The surface that the binder covered on its target, a DUF4124 domain-containing protein from Burkholderia, was a patchwork of loops and strands, with valines and a proline set among charged side chains. The binder, a 67-residue miniprotein, lay across it with two helices. Every structure and outcome here was computed, and none was measured in the laboratory.

Target sequence: MKRRFLSRCLLLAAAALANPARAADYTWTDAAGAHAVTLARTTTGDDVELKVSATLDGRPDWTVRDYVKACPVDVILDVVPASIEMRDLLGNGRKQFLFAYRIGCRGDVSADQVKYFLVDAGTKYVLRGEEAVTVKGKLVDGGAAPVPNVDLKAQPVFLRYMTKHWRTISRREYE

Starting binder: MVKKRKGETKEEQERREMWIIMRDILMEQFDIVYDQYENSDGKDADRLFEQLKDIVRQFKAARKKYM

Predicted complex (target, then binder):
């Protein structure tokens, strides 16, 4: 009897002593477990890094990293907030994490590069292209069709979804 | 008055300063044409829109020249 009581008390004390995890930017639970994604944009001297990192059940899962190095003018390395989704596109109880970011070294209105990711079970499906810069809805720069990577070419469900949403996520209206 | 960046040569700083000057001139021109375009219609709007695109081409040419 005393051993069972001490074991239950120790379990409660261990739970109370657990350090709180640093809040992730995005979380979800699906058939694979508990997911967390953190976005980190850091500056070291003239270099800027974007790191998008994920855990599954608290263990490292995948990372996307990009950099703008030695930019003598304005650095562009920014996640597009409206691009972020957690979606079960395959209907199999597992969600994909989607995000896009702009990347460039500019100080003017011209189009930057856009990279649009879908991560599914650690595999990265990517569309790469330019912004479509518009004035009153008319294109002044960019807007070329994006290019899928090899994995995305082979996954028509993801390709159709990401291509459909590319126009919205890559657009920058001048104001 | 533009501060030197880490590892930047004097020549690189002078080119960056020239780019910043050209960019500021072109941005002022873009904003003037943009305001005119916002208040335009018909063939005046078409002409002003082509000017906006030309200024963007000038941004790219200046950036290539000085960076």
């Amino acid at each position: 009897m005393k051993r069972r009581f001490l074991s239950r008390c120790l379990l409660l004390a261990a739970a109370a002593l657990a350090n709180p995890a640093r809040a992730a930017d995005y979380t979800w639970t699906d058939a694979a477990g508990a997911h967390a994604v953190t976005l980190a944009r850091t500056t070291t001297g003239d270099d800027v890094e974007l790191k998008v990192s994920a855990t599954l059940d608290g263990r490292p899962d995948w990372t996307v990293r990009d950099y703008v190095k030695a930019c003598p003018v304005d650095v562009i390395l920014d996640v597009v907030p409206a691009s972020i989704e957690m979606r079960d596109l395959l209907g199999n109880g597992r969600k994909q994490f989607l995000f896009a970011y702009r990347i460039g070294c500019r100080g003017d209105v011209s189009a930057d590069q856009v990279k649009y990711f879908l991560v599914d079970a650690g595999t990265k499906y990517v569309l790469r292209g330019e912004e479509a810069v518009t004035v009153k809805g008319k294109l002044v720069d960019g807007g070329a069709a994006p290019v899928p990577n090899v994995d995305l070419k082979a996954q028509p469900v993801f390709l159709r979804y990401m291509t459909k949403h590319w126009r919205t996520i890559s657009r920058r209206e001048y104001e | 008055m533009v501060k030197k960046r880490k590892g930047e040569t004097k020549e690189e700083q002078e080119r960056r300063e020239m780019w910043i000057i050209m960019r500021d001139i072109l941005m002022e021109q873009f904003d003037i044409v943009y305001d005119q375009y916002e208040n335009s219609d018909g063939k005046d709007a078409d002409r002003l829109f082509e000017q906006l695109k030309d200024i963007v081409r000038q941004f790219k040419a200046a950036r290539k020249k000085y960076m």

Each candidate carried swaps in the binder and was compared with the baseline, the best design up to that point.

The first candidate was R23→W + K53→G. On the first helix, R23 had formed a salt bridge with target D74; on the second, K53 had rested against target V140. The variant was predicted to be a far worse binder than the baseline. No reliable pose emerged, perhaps because tryptophan could not pair with the acid and glycine offered neither packing nor helix stability.

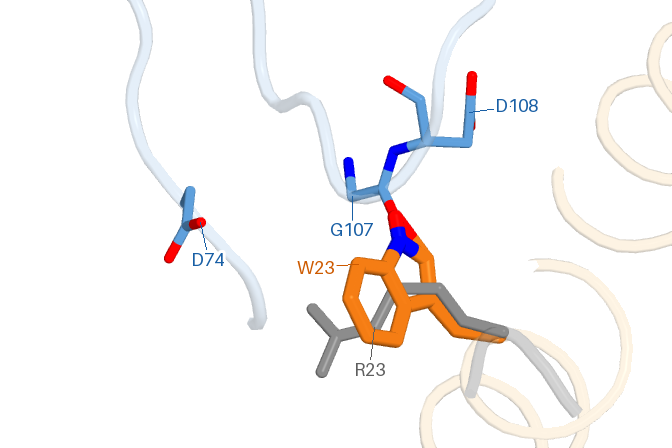
R23→W beside target D74, G107 and D108, with the old side chain gray, the new one orange and target residues blue. Throughout, dashed lines are the polar contacts of just the one model drawn; the text goes by what most predictions agree on, which may be fewer bonds.

In Y34→F + F49→K, the first-helix tyrosine had touched target V135, Y174 and E175, and the second-helix phenylalanine target K138 and V140. Predicted binding became much worse. The model found no convincing placement; a lysine facing target K138 may have traded nonpolar contact for repulsion.

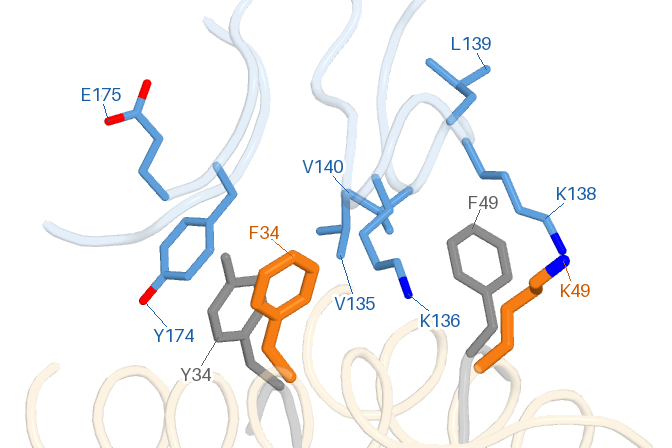
Y34→F + F49→K laid onto the earlier pose, near target V135, K138, V140 and Y174.

K53→G + R63→E replaced the lysine on target V140 and a second-helix arginine that had paired with target D108 and hydrogen-bonded to S110. Compared with the baseline, it lost predicted affinity. The glycine only grazed V140 and the glutamate only grazed target C105. Placing one acid near another was a plausible cost.

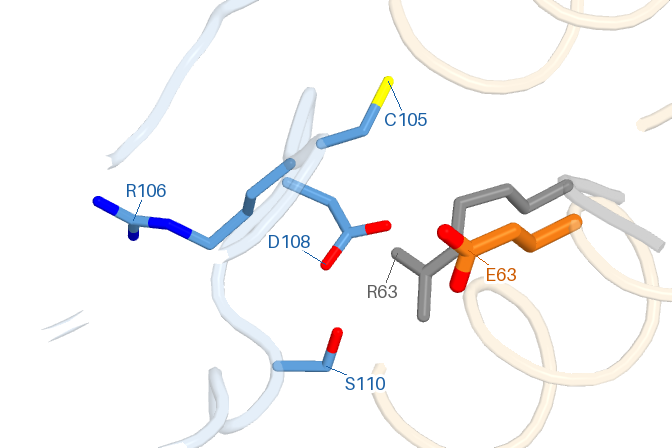
R63→E with target C105, R106, D108 and S110.

Y34→N + V56→Y altered the tyrosine over target V135 and Y174 and a second-helix valine against target S110 and D141. The modelled complex formed far less readily than the baseline's. Its pose was uncertain: asparagine may have been too polar for its patch, or tyrosine too bulky for the valine's space.

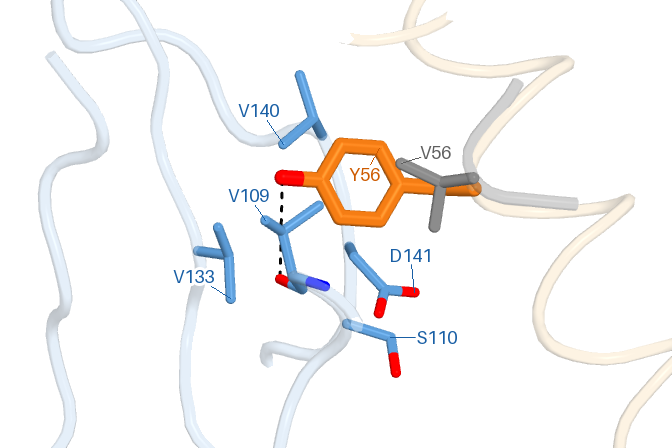
V56→Y with target V109, S110, V140 and D141.

R16→Q + Y37→A + K60→Y touched both helices. R16 had leaned on target P72, Y37 on target V135 and K136, and K60 on target S110 while pairing with D141. The predicted effect on binding was strongly negative. No dependable pose remained, possibly because a ring and a charge pair were removed together.

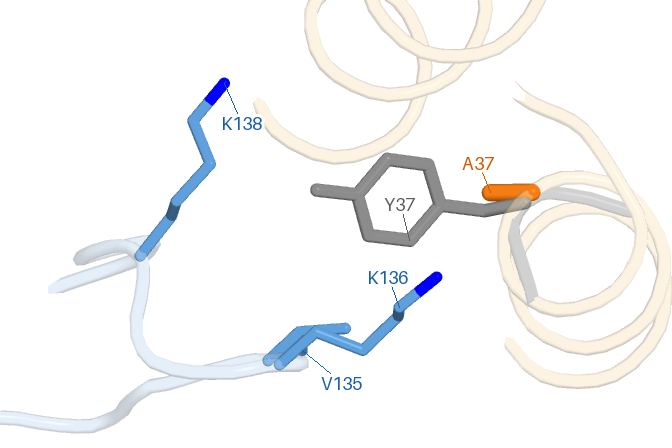
Y37→A laid onto the earlier pose, near target V135, K136 and K138.

In W19→Y + L52→M, the first-helix tryptophan had covered target V73 and D108, and the second-helix leucine target V135. The consequence was stronger predicted binding, and this became the baseline. Y19 kept V73 and hydrogen-bonded to D108, M52 kept V135, and binder R23 gained a hydrogen bond to the backbone of target G107. Tyrosine seemed suited to a site half greasy and half acidic, though methionine may have contributed.

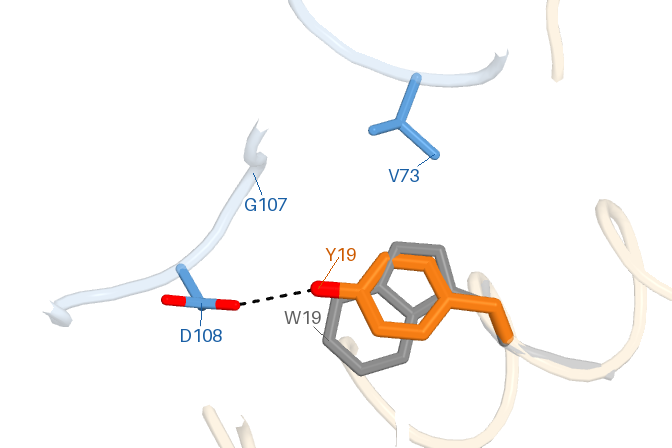
W19→Y with target V73, G107 and D108.

F49→D + F59→Y changed two second-helix rings, which had lain against target K138, L139 and V140, and target D108 and V109, respectively. This was predicted to be a far poorer binder. It had no credible pose. With both charges now tried at 49, nonpolar packing there seemed important, although neither swap came alone.

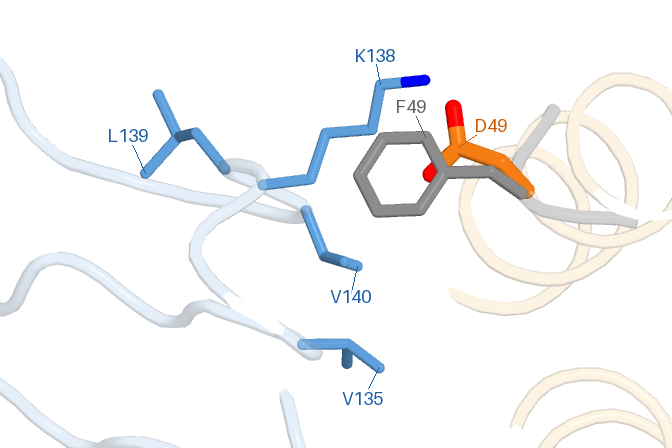
F49→D with target V135, K138, L139 and V140.

R5→Y + R16→K + K60→Q replaced a loop arginine that had paired with target D46 and touched P72, the other arginine on P72, and the lysine paired with target D141. Computed binding fell sharply. Y5 lay against target D46, A70 and C71, K16 hydrogen-bonded to the A70 backbone, and Q60 to D141. These contacts apparently could not make up for two lost salt bridges, plus a third between binder R23 and target D74.

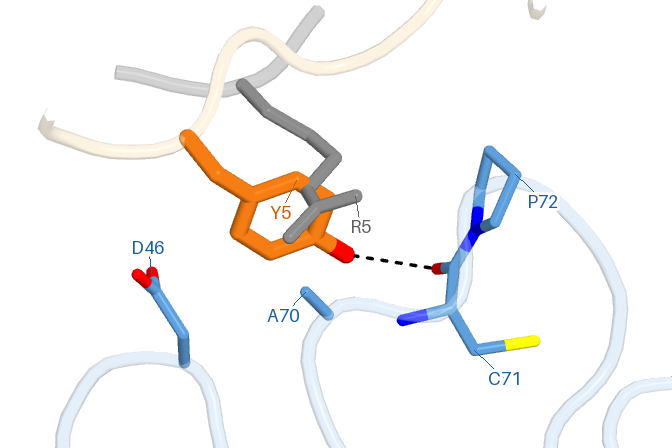
R5→Y with target D46, A70, C71 and P72, the old binder laid onto the new pose.

R5→S + Y37→E + K60→Q removed the partners of target D46 and D141 and the ring on target V135 and K136. Predicted affinity dropped far below the baseline's. No pose could be trusted; the shift toward negative charge may have ill suited a site bearing several aspartates.

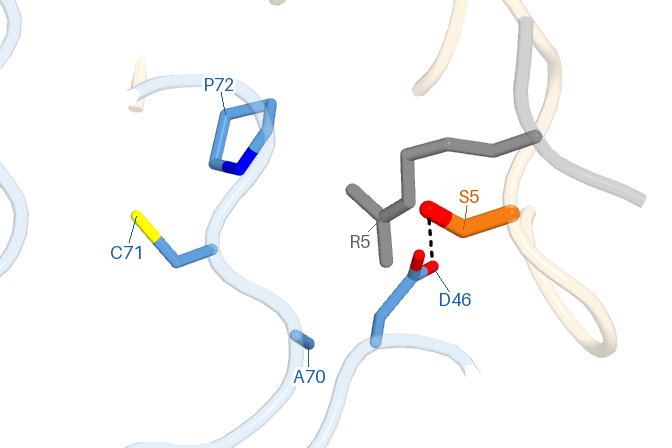
R5→S with target D46, A70, C71 and P72.

Y37→T + K53→L + K60→Y exchanged the ring on target V135 and K136 and the lysines at target V140 and D141. The modelled partners associated much less readily. Again the placement was unresolved. All three replacements of Y37 had lacked a ring, but each had accompanied a swap of K60, leaving the cause open.

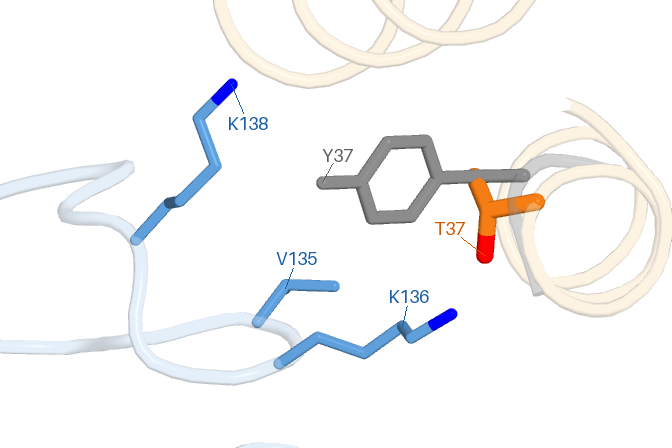
Y37→T laid onto the earlier pose, near target V135, K136 and K138.

In F30→I + F59→N + K60→Y, first-helix F30 had covered target V109 and Y174, F59 target D108 and V109, and K60 had paired with target D141. The computed effect was heavily unfavorable. I30 met target F5 instead, N59 touched only D108, and Y60 rested on target S110. Binder D31 and Y34 also lost Y174, suggesting that the first helix had slipped from that anchor.

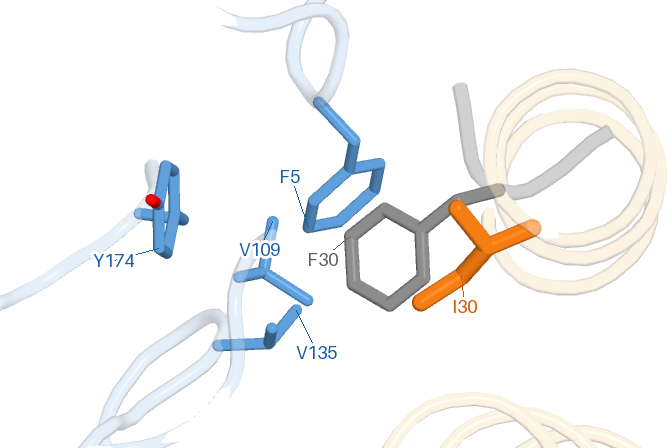
F30→I with target F5, V109, V135 and Y174.

R5→Q + R16→Q + Y19→F removed both arginines near target P72, one paired with D46, and the hydroxyl bonded to target D108. The result was weakened predicted binding. Q5 made no lasting contact, while Q16 kept P72 and F19 kept target V73. Binder R23 also lost target D74, so missing charge pairs were a likely cost.

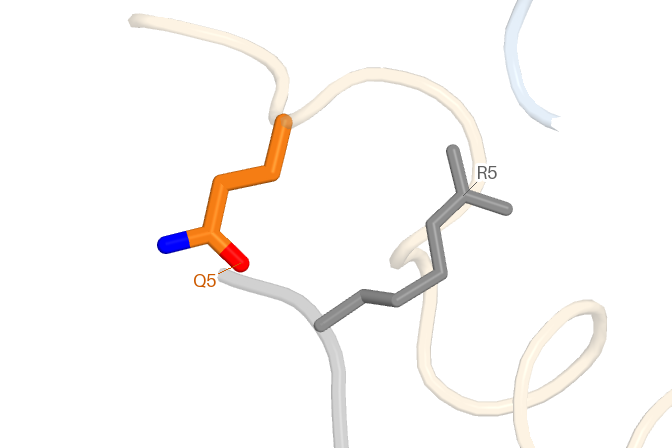
R5→Q, the old binder laid onto the new pose, with no target residue close enough to draw.

Y34→V + E38→T + F59→A shrank three side chains. Y34 had touched target V135, Y174 and E175, first-helix E38 target K136, and F59 target D108 and V109. The variant was predicted to be a better binder and became the baseline. V34 retained V135 and Y174, T38 merely brushed K136, and A59 kept D108. Binder K60 gained packing on target S110 and D141, and R63 on target R106, although Y19 lost its hydrogen bond. Less bulk may have let the second helix settle closer, but no swap could be credited alone.

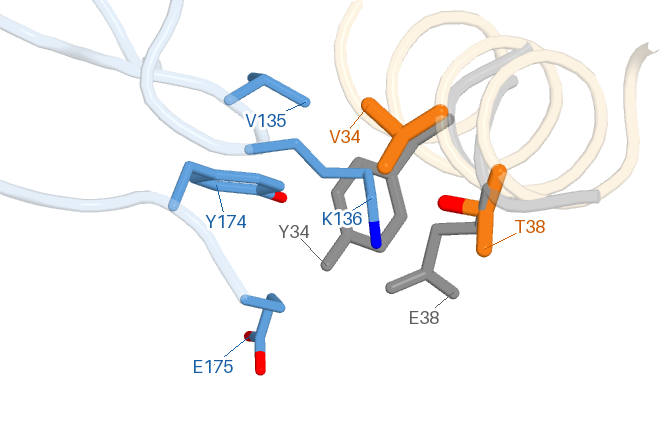
Y34→V + E38→T with target V135, K136, Y174 and E175.

K53→Q + R63→E replaced the lysine on target V140 and the arginine engaging target R106, D108 and S110. Predicted binding worsened. Q53 only skimmed target L139 and V140, while E63 formed a salt bridge with R106. That pair seemingly did not repay the lost bonds to D108 and S110, though position 53 had changed in both tests of this glutamate.

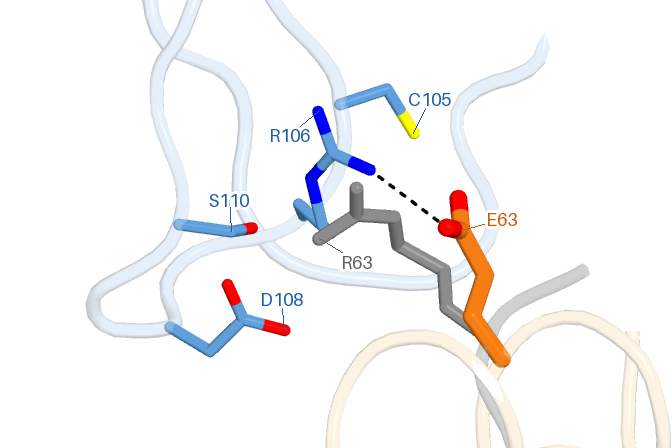
R63→E with target C105, R106, D108 and S110.

In I20→V + V56→I + M67→L, first-helix I20 had just reached target V73, V56 had met target S110 and D141, and terminal M67 had spanned target P72, V73 and C105. Against the baseline, computed affinity declined. I56 added target V109 and V140, but V20 had no stable contact, L67 kept only P72, and binder R23 lost its salt bridge. The shorter side chains may have uncovered V73.

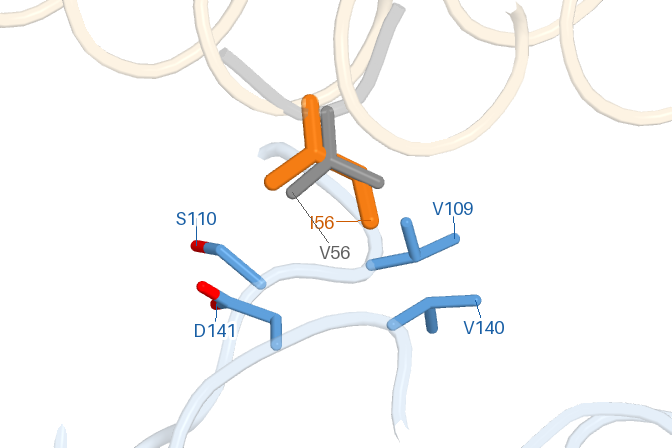
V56→I with target V109, S110, V140 and D141.

The best design overall carried W19→Y + L52→M and Y34→V + E38→T + F59→A. It was predicted to bind far better than the start, with a confidently modelled interface.

Final binder: MVKKRKGETKEEQERREMYIIMRDILMEQFDIVVDQYTNSDGKDADRLFEQMKDIVRQAKAARKKYM

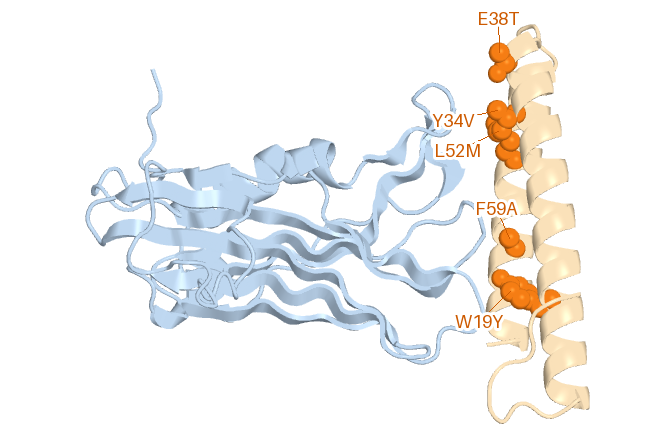
The final complex, target pale blue and binder pale orange, with side chains that differ from the start as orange spheres.

With the caveat that swaps always came in groups, the predictions favored positive binder side chains facing the target's aspartates: R5 at D46, R23 at D74, K60 at D141 and R63 at D108. Between these they favored nonpolar cover, with binder Y19 on target V73, M27 and F30 on V109, Y37 and M52 on V135, F49 and the stem of K53 on V140, and a long M67 across P72 and V73. Binder D31 supplied a hydrogen bond to target Y174. Small side chains sufficed at binder positions 34, 38 and 59, and valine was retained at 56. The predictions argued against neutralizing or reversing the four positive charges, putting a charge at 49, or removing the rings at 30 and 37.